Interface changes in an antibody Fv modelled against a Sphaerosporella brunnea protein

The starting design was an antibody Fv, set against an SH3 domain-containing protein from Sphaerosporella brunnea. All structures and outcomes described here came from computational prediction and evaluation of the interface, and none was measured.

Target sequence: MTDLAINTNSLFKASLQRLLAELEFLHANGLVTDEAHATIQQGLARSREKLQIVKFVVTCAFAHTKKGEAELEVAKGQVLEVLDDHNKHWFMGRVRGGDGKVGWAPKNKFRTGE

Starting design: VH: QVQLQHSGGGLEQPGGSLRISCAASGFPVEYYAMSWVRQAPGKGLQWVSTISSYGESTHYADSVRGRFTVSRDTSKNMVYLQMNSLRVEDTALYYCVKRSAGFAFWGQGTLVTVSS VL: DIQMTQSPATLSVSPGETVTLSCRASQSIGSILAWYRHKAGQAPMILVSGASTRASGAPARFSGSGYGTEFTLTITSLQSEDFAVYYCLQTLQYPFTFGQGTKVEVK

Here is the predicted structure of the unmutated complex.
């Protein structure tokens, strides 16, 4: 019965996604200044990370065989939902349509701008 | 100082594919909605596509839906437009646009020509 | 879809004149309307957002007004760089739509 209860992270994620959409709308219409908008976006960075808001997606160009439990197995053509990209060498994310595991994948295995 | 630098334009045949790119500096691309706007020769401005600030919300003009894909790479601060199944009517100057109050900042555009 | 209709299609005027350009929306868009000047060979330049707020960097001779379905852009004392095509844009809802443009040309 508790496993069938509302997942509070799902509620918070949906709420944050609505907030981001409304912030974009108000800013795009001049009701939030550029400075305030940037400050609010920075203030939301940790919440976006904790609630696994997807930053962008990338497509695997070369298969990656995981070399540890923290890494993802990614096949050529699979899409990675990127959650964090500030590490120089690694994306943190999950394979779209996979088992939902969050883990690390090397950036050099993905096609992003060529 | 906001800058939008275009690349990837050129000549392609009908049915072909082309990717155009926009390098942003002075702001993080993931904080803003980013749009593509085009102008065909002798025609007015036409909105093509928008990618929202976060998440996977993307929007397309009917004339390009299913053929074009807008995306970004926040680690390189780039926005892309992948154009597949190109048609002669896709010939245009393509602008990358940062949304602020209105379509406030425009790149100088990149020309895409589709002809046999 | 919201259609934007600009009038006149072409306006022939002399430098120094004051002109008013019109834009009509097929349904109410409130104040979610922007105006652009587009000179050949250059990127479009935003002049007004929110129907009446002059954009940063836009010359003071530009002013906008309107609400709902009827909008105007007024250009006082036309300068040489103002001979261009002008567009209105609604961004209330997708698809975002431009008007077809008003060409302002020298008489």
């Amino acid at each position: 019965m508790t496993d069938l209860a509302i997942n509070t992270n799902s509620l918070f994620k949906a709420s944050l996604q609505r907030l981001l959409a409304e912030l974009e709308f108000l800013h795009a219409n001049g009701l939030v200044t550029d400075e305030a908008h940037a400050t609010i976006q920075q203030g939301l960075a940790r919440s976006r990370e904790k609630l696994q808001i997807v930053k962008f997606v990338v497509t695997c160009a070369f298969a990656h065989t995981k070399k540890g439990e923290a890494e993802l197995e990614v096949a050529k053509g699979q899409v990675l939902e990127v959650l964090d990209d500030h590490n120089k060498h690694w994306f943190m994310g999950r394979v779209r349509g996979g088992d939902g595991k969050v883990g690390w994948a090397p950036k050099n295995k993905f096609r992003t701008g060529e | 100082q906001v800058q939008l630098q275009h690349s990837g334009g050129g000549l392609e045949q009908p049915g072909g594919s082309l990717r155009i790119s926009c390098a942003a500096s002075g702001f993080p691309v993931e904080y803003y909605a980013m749009s593509w706007v085009r102008q065909a020769p002798g025609k007015g401005l036409q909105w093509v596509s928008t990618i929202s600030s976060y998440g996977e919300s993307t929007h397309y003009a009917d004339s390009v839906r299913g053929r074009f894909t807008v995306s970004r790479d926040t680690s390189k601060n780039m926005v892309y437009l992948q154009m597949n199944s190109l048609r002669v009517e896709d010939t245009a100057l393509y602008y990358c646009v940062k949304r602020s109050a209105g379509f406030a900042f425009w790149g100088q555009g990149t020309l895409v020509t589709v002809s046999s | 879809d919201i259609q934007m209709t600009q009038s006149p299609a072409t306006l022939s005027v002399s430098p120094g004149e004051t002109v008013t350009l019109s834009c009509r929306a097929s349904q109410s868009i409130g104040s979610i309307l922007a105006w652009y000047r587009h000179k050949a060979g250059q990127a479009p330049m935003i002049l007004v957002s929110g129907a009446s707020t002059r954009a940063s960097g836009a010359p003071a001779r530009f002013s906008g007004s309107g609400y709902g379905t009827e909008f105007t852009l007024t250009i006082t004392s036309l300068q040489s760089e103002d001979f261009a095509v002008y567009y209105c844009l609604q961004t209330l809802q997708y698809p975002f739509t431009f008007g077809q443009g008003t060409k302002v040309e020298v008489k």

Binder residues are marked HC (heavy chain) or LC (light chain) and numbered sequentially along each chain, rather than by an antibody scheme. Unmarked residues belong to the target.

The Fv sat mainly on the target's helices. In CDR-H1, HC Y31 and HC Y32 lay against H27, H37 and Q41. In CDR-H2, HC S53 hydrogen-bonded to E24, HC Y54 met L20 and R48, and HC E56 reached V54 and V57. CDR-H3 bonded to D34 and the backbone of A28, the heavy framework touched F56 and D85, and LC I32 rested on N29. Each variant was made from, and compared with, the best design up to that point, called the parent.

1. HC Y32F + HC G55L probably left the Fv binding more tightly. Without its hydroxyl, HC F32 stayed on H27 and exchanged H37 for D34 and A38. HC L55 packed on Q17, where glycine had only grazed V54. HC E30 gained a salt bridge to K55 and a hydrogen bond to H86, though it also neared the like-charged D85, and HC Y54 left R48. Added nonpolar packing may have helped, but neither change was tested alone. This variant became the parent.

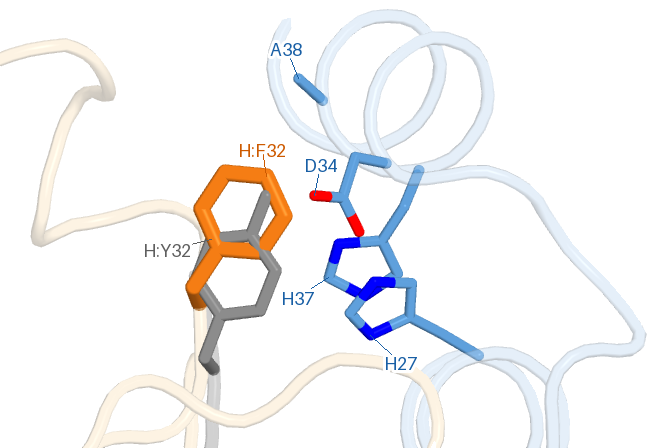
HC Y32F beside H27, D34, H37 and A38, with the old side chain in gray, the new one in orange and target residues in blue. These views use one predicted model apiece and draw its polar contacts as dashes; only those that persist from model to model count as bonds in the text.

2. Relative to the parent, HC Y31T + HC A33Y + HC L55F was predicted to bind far worse, and it could not be placed reliably on the target. HC Y31 had covered A38, Q41 and Q42, a span that threonine may be too short to fill. The new rings might also have crowded E24, which HC A33 had just brushed, or Q17, where HC L55 had packed.

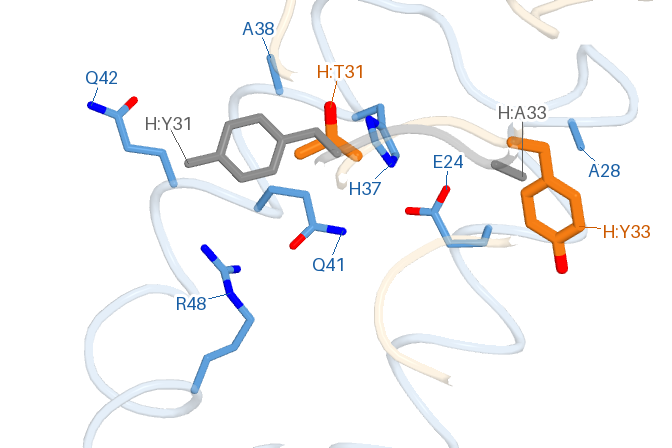
HC Y31T + HC A33Y with E24, A28, H37, A38, Q41 and Q42.

3. The prediction for HC Y31P + HC F32Y was, in short, far worse, with no dependable binding geometry. Tyrosine at HC 32 had been accommodated in the starting design, so suspicion fell more on the proline. It removed the ring lying on A38, Q41 and Q42 and could have distorted the backbone that bonded to H37.

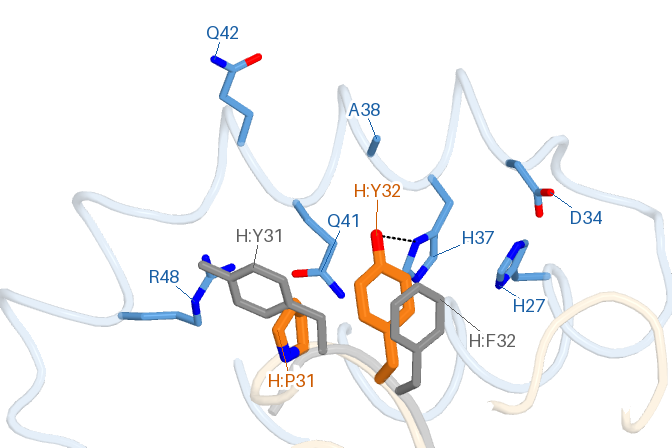
HC Y31P + HC F32Y with H27, D34, H37, A38, Q41 and Q42.

4. HC Y54R + HC E56I + HC K98H probably weakened binding greatly, and its position on the target was uncertain. In the parent, HC Y54 packed on L20, A21 and E24, while salt bridges joined HC E56 to R96 and HC K98 to D34. Losing the ring together with these charge pairs plausibly cost too much.

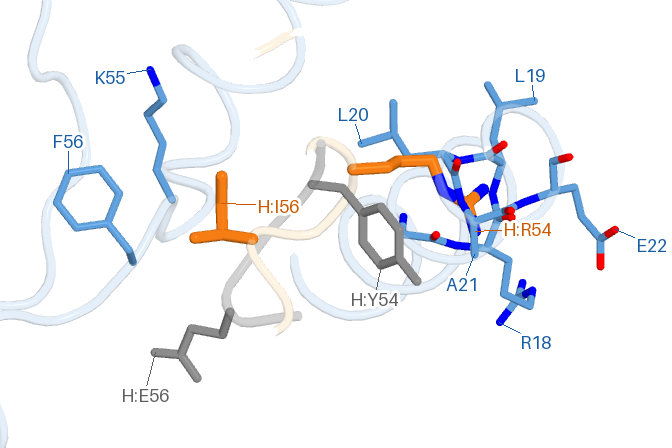
HC Y54R + HC E56I laid onto the parent's pose, near Q17, L20, A21, K55 and F56.

5. Compared with the parent, HC Y31K + HC F32Y was expected to bind far less well, and no convincing complex emerged. Lysine put a flexible, charged chain where a ring had covered A38, Q41 and Q42, which may have suited that uncharged patch poorly. As in variant 3, the restored hydroxyl at HC 32, beside H27 and D34, could also have contributed.

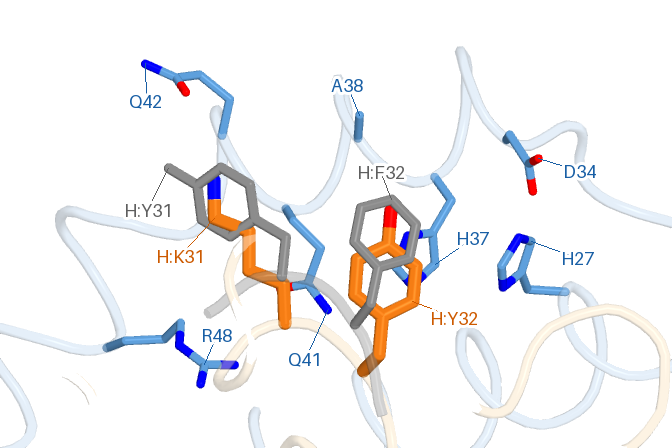
HC Y31K + HC F32Y with H27, D34, H37, A38, Q41 and Q42.

6. In a word, the predicted effect of HC S53N + HC K98R + HC A101H was neutral. The Fv shifted, and HC N53 bonded through its backbone to E24 and R48 but lacked the serine's side-chain bonds to E24 and Q41. HC H101 packed on H27, G30 and T33 and bonded to the V32 backbone, where alanine had made only glancing contact. However, HC R98 did not keep the salt bridge to D34, and HC E30 lost K55 and H86. Gains and losses apparently cancelled, and the parent was retained.

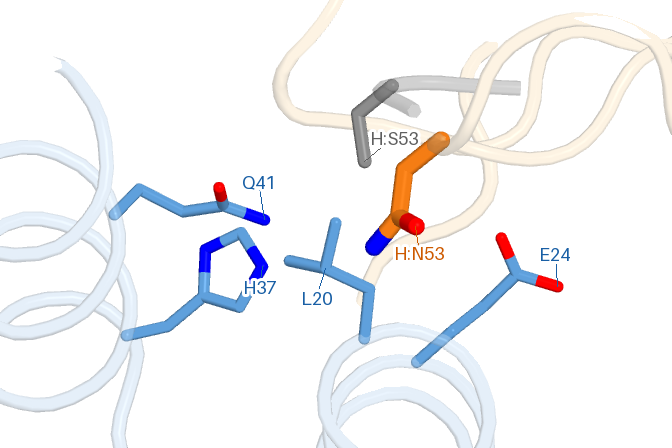
HC S53N with L20, E24, H37 and Q41.

7. HC S52P + HC S53P probably tightened binding. HC S53 had hydrogen-bonded to E24 and Q41, whereas HC P53 only skimmed these and H37. The faint contact of HC 52 moved from E24 to K55. Elsewhere, HC I51 gained packing on F56, HC R19 met R111 despite their like charges, and HC E56 lost its backbone bond to K55. These contacts did not readily explain the gain, although prolines restrict the backbone and may have held CDR-H2 in a suitable shape. Both were carried forward.

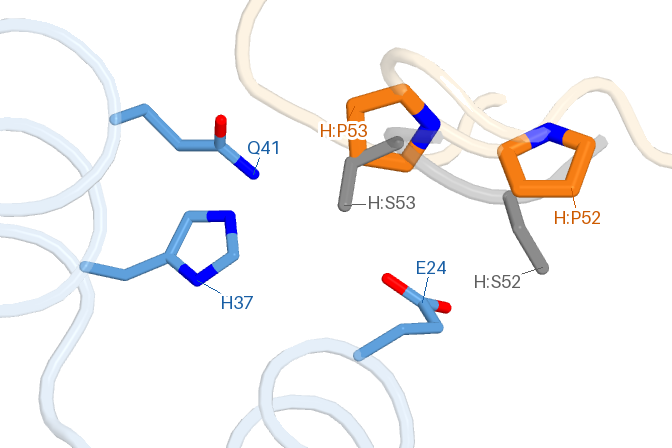
HC S52P + HC S53P with E24, H37 and Q41.

8. Against this new parent, HC L55P + HC R99Y was predicted to bind far worse, and its docking was unresolved. HC L55 had by now settled on L20, A21 and E24, and HC R99 lay on A28. Another proline may have overconstrained CDR-H2 while removing the leucine's reach, or the tyrosine ring may have fitted poorly against A28.

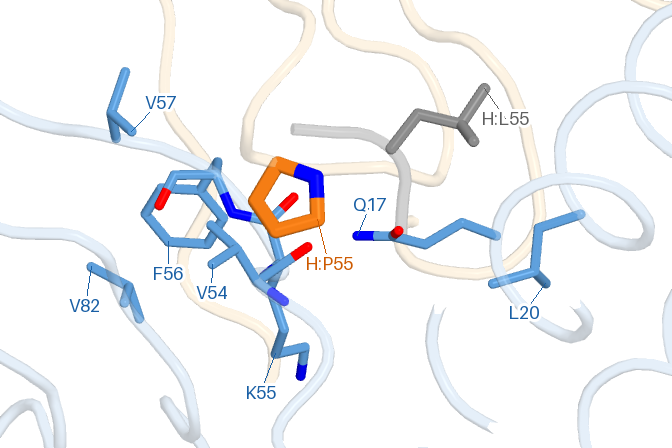
HC L55P laid onto the parent's pose, near Q17, L20, V54, K55, F56 and V57.

9. The computed verdict on HC Y31L + HC S57G + HC R99V was, in a word, better. HC L31 kept the tyrosine's packing on A38, Q41 and Q42 and its backbone bond to H37, and HC V99 still lay on A28, so compact nonpolar side chains seemed sufficient at both sites. HC 57 had no lasting contact before or after. CDR-H2 nevertheless rearranged: HC P52 packed on E24, the HC P53 backbone bonded to R48, and HC Y54 exchanged Q41 and R48 for a bond to the A21 backbone, while HC I51 left F56. Glycine may have permitted this adjustment, but its role was not isolated. This variant became the parent.

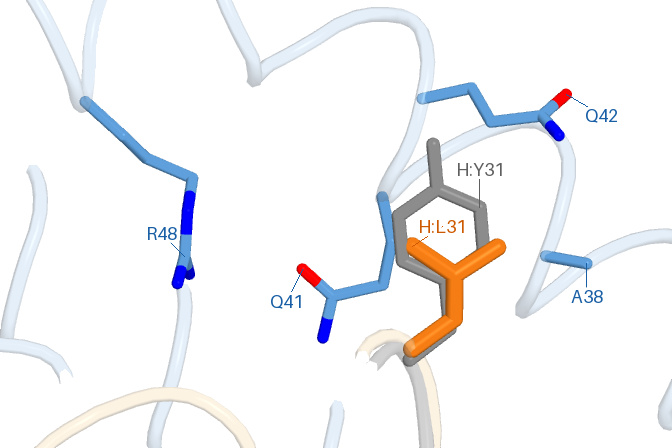
HC Y31L with A38, Q41, Q42 and R48.

10. HC L31F + HC A101V + HC G102L probably left binding much weaker, and the model found no trustworthy placement. Phenylalanine resembles the tyrosine accepted earlier at HC 31, and HC 101 had tolerated histidine near H27 and G30. The likeliest liability was therefore HC G102L, which added bulk where the glycine backbone bonded directly to that of A28.

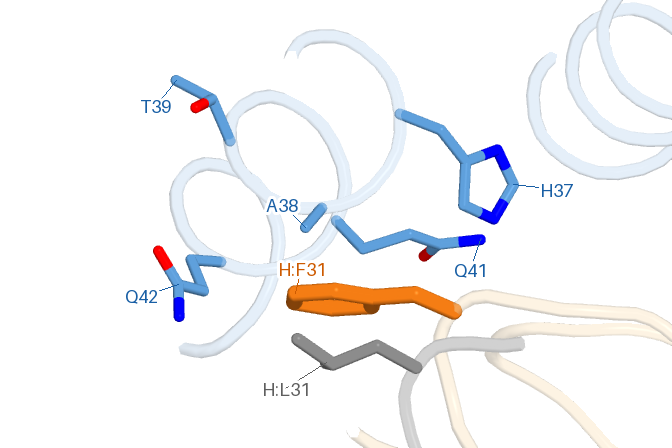
HC L31F laid onto the parent's pose, near H37, A38, Q41 and Q42.

11. Relative to the parent, HC Y54G + HC A101I was expected to bind far worse, with no well-defined complex. Glycine removed the side chain that packed on L20 and A21 and bonded to the A21 backbone. Isoleucine, branched close to the backbone like the valine of variant 10, may also have fitted badly beside H27, A28 and G30.

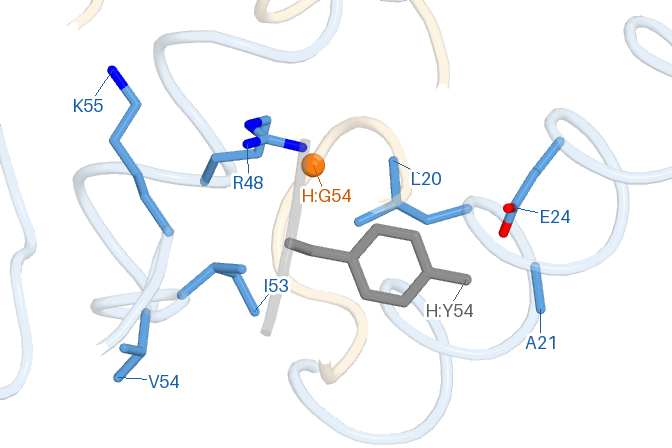
HC Y54G laid onto the parent's pose, near L20, A21, E24 and R48.

12. In brief, the prediction for HC P53S + HC L55D was far worse. HC S53 recovered its bonds to E24 and Q41 but lost the backbone bond to R48. In this parent, HC L55 packed on V54, F56 and V57 and formed backbone hydrogen bonds with V54 and K55. HC D55 bonded to Q17 and touched I53 and V54, giving up those backbone bonds and the packing on F56 and V57. A carboxylate probably suited this hydrophobic strand edge poorly, although the lost proline may have shared the cost.

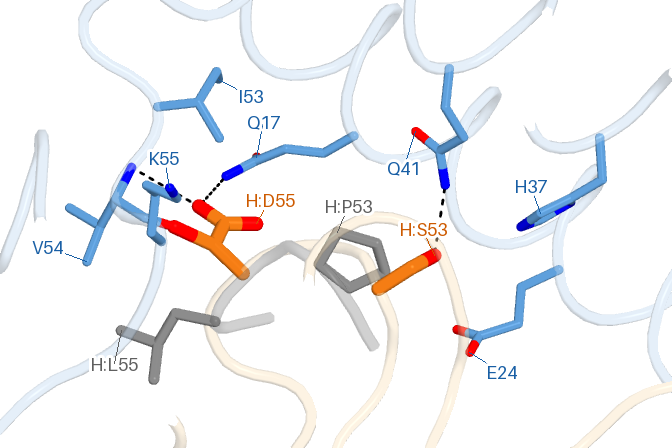
HC P53S + HC L55D with Q17, E24, H37, Q41, I53, V54 and K55.

13. HC Y54H + HC E56N + HC V99Y probably loosened binding severely, leaving the Fv's orientation in doubt. Histidine and asparagine are shorter than the residues they replaced, and may have fallen short of the contacts from HC Y54 to L20 and A21 and from HC E56 to Q17. Tyrosine at HC 99, facing A28, had also appeared in variant 8, again with other changes.

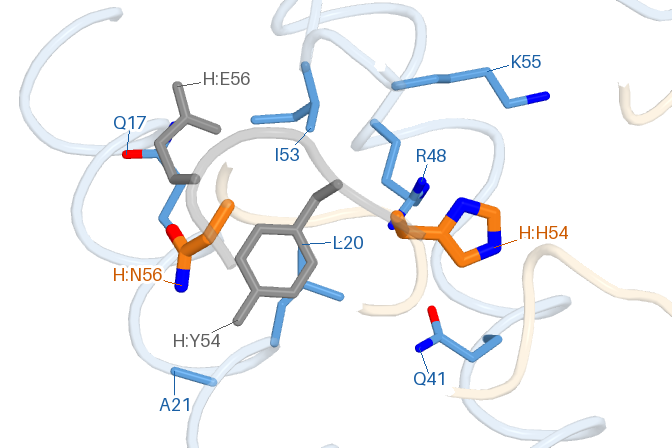
HC Y54H + HC E56N laid onto the parent's pose, near Q17, L20, A21 and R48.

14. Compared with the parent, HC V99I + HC S100G was predicted to bind worse. HC I99 packed on A28 as valine had, but HC G100 lacked the serine's hydrogen bond to D34 and only brushed H27, A28 and D34. The bond from HC P53 to R48 also disappeared. The lost polar contacts offered a plausible explanation, with new packing of HC E30 on H86 apparently insufficient to compensate.

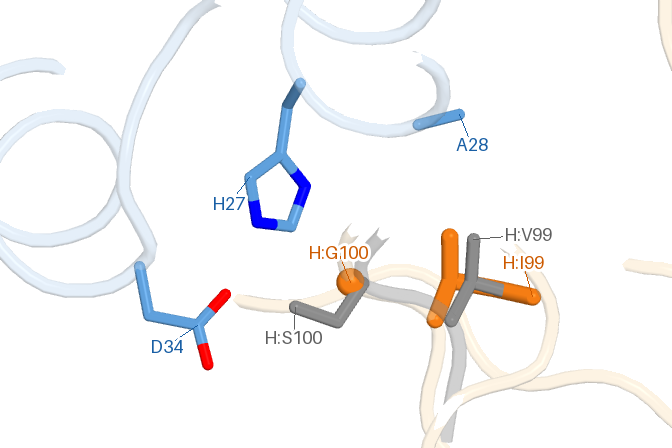
HC V99I + HC S100G with H27, A28 and D34.

15. In a word, HC L31Y + HC S100G + LC Y94R was predicted to be neutral. HC Y31 reproduced the leucine's contacts, and HC G100 again gave up the bond to D34. In CDR-L3, LC R94 formed a salt bridge with E24, where tyrosine had made no sustained contact. That pairing, or the return of HC I51 to F56, may have offset the loss. The parent was retained.

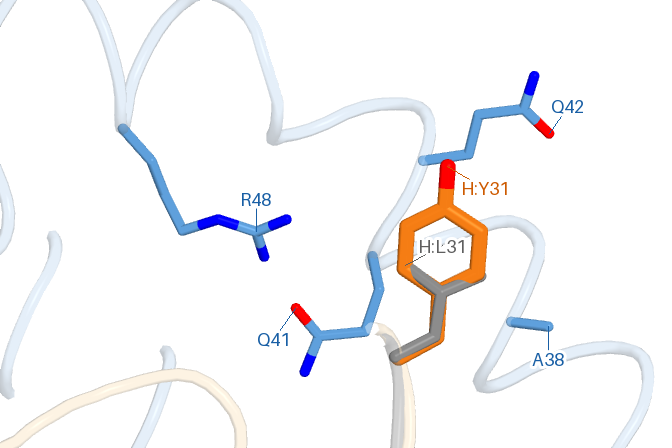
HC L31Y with A38, Q41, Q42 and R48.

16. HC F32L + HC Y54F probably left the Fv binding far less tightly, and no credible pose was obtained. HC F32 had spread across H27, D34, H37 and A38, which leucine might not cover. Phenylalanine at HC 54 kept a ring for L20 and A21 but had no hydroxyl to bond to the A21 backbone. Either seemingly conservative change could have been responsible.

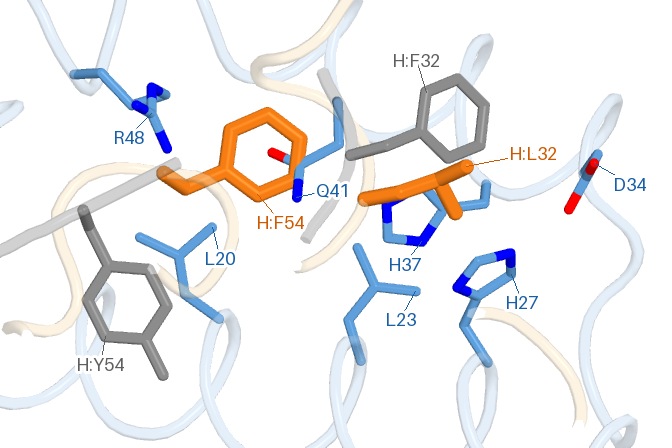
HC F32L + HC Y54F laid onto the parent's pose, near L20, H27, D34, H37, Q41 and R48.

Variant 9 was the best design overall, carrying HC Y31L + HC Y32F + HC S52P + HC S53P + HC G55L + HC S57G + HC R99V. Its interface was modelled with confidence, and it was predicted to bind far better than the starting design.

Final design: VH: QVQLQHSGGGLEQPGGSLRISCAASGFPVELFAMSWVRQAPGKGLQWVSTIPPYLEGTHYADSVRGRFTVSRDTSKNMVYLQMNSLRVEDTALYYCVKVSAGFAFWGQGTLVTVSS VL: DIQMTQSPATLSVSPGETVTLSCRASQSIGSILAWYRHKAGQAPMILVSGASTRASGAPARFSGSGYGTEFTLTITSLQSEDFAVYYCLQTLQYPFTFGQGTKVEVK

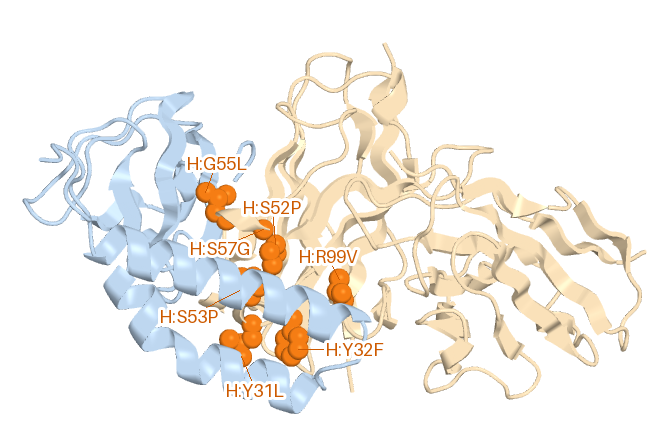
The whole final complex, with the target in pale blue, the binder in pale orange and side chains that differ from the start as orange spheres.

Because every variant combined changes, the preferences at single positions remained inferences. On the helices, the predictions favored leucine or tyrosine at HC 31 over A38, Q41 and Q42, phenylalanine at HC 32 against H27, D34, H37 and A38, and tyrosine at HC 54 on L20 and A21. In the rest of CDR-H2, they favored prolines at HC 52 and HC 53 and leucine at HC 55 against V54, F56 and V57. In CDR-H3, they favored valine at HC 99 and glycine at HC 102 beside A28, with HC K98 and HC S100 as polar partners for D34. Charge pairs from HC E30 to K55 and from framework HC D73 to K107 supported the periphery.

The predictions argued against short, charged or proline residues at HC 31, aspartate or proline at HC 55, tyrosine at HC 99, bulk at HC 102, and branched side chains at HC 101. Every variant that replaced HC Y54 was predicted to bind far worse, making that tyrosine a particularly sensible residue to preserve.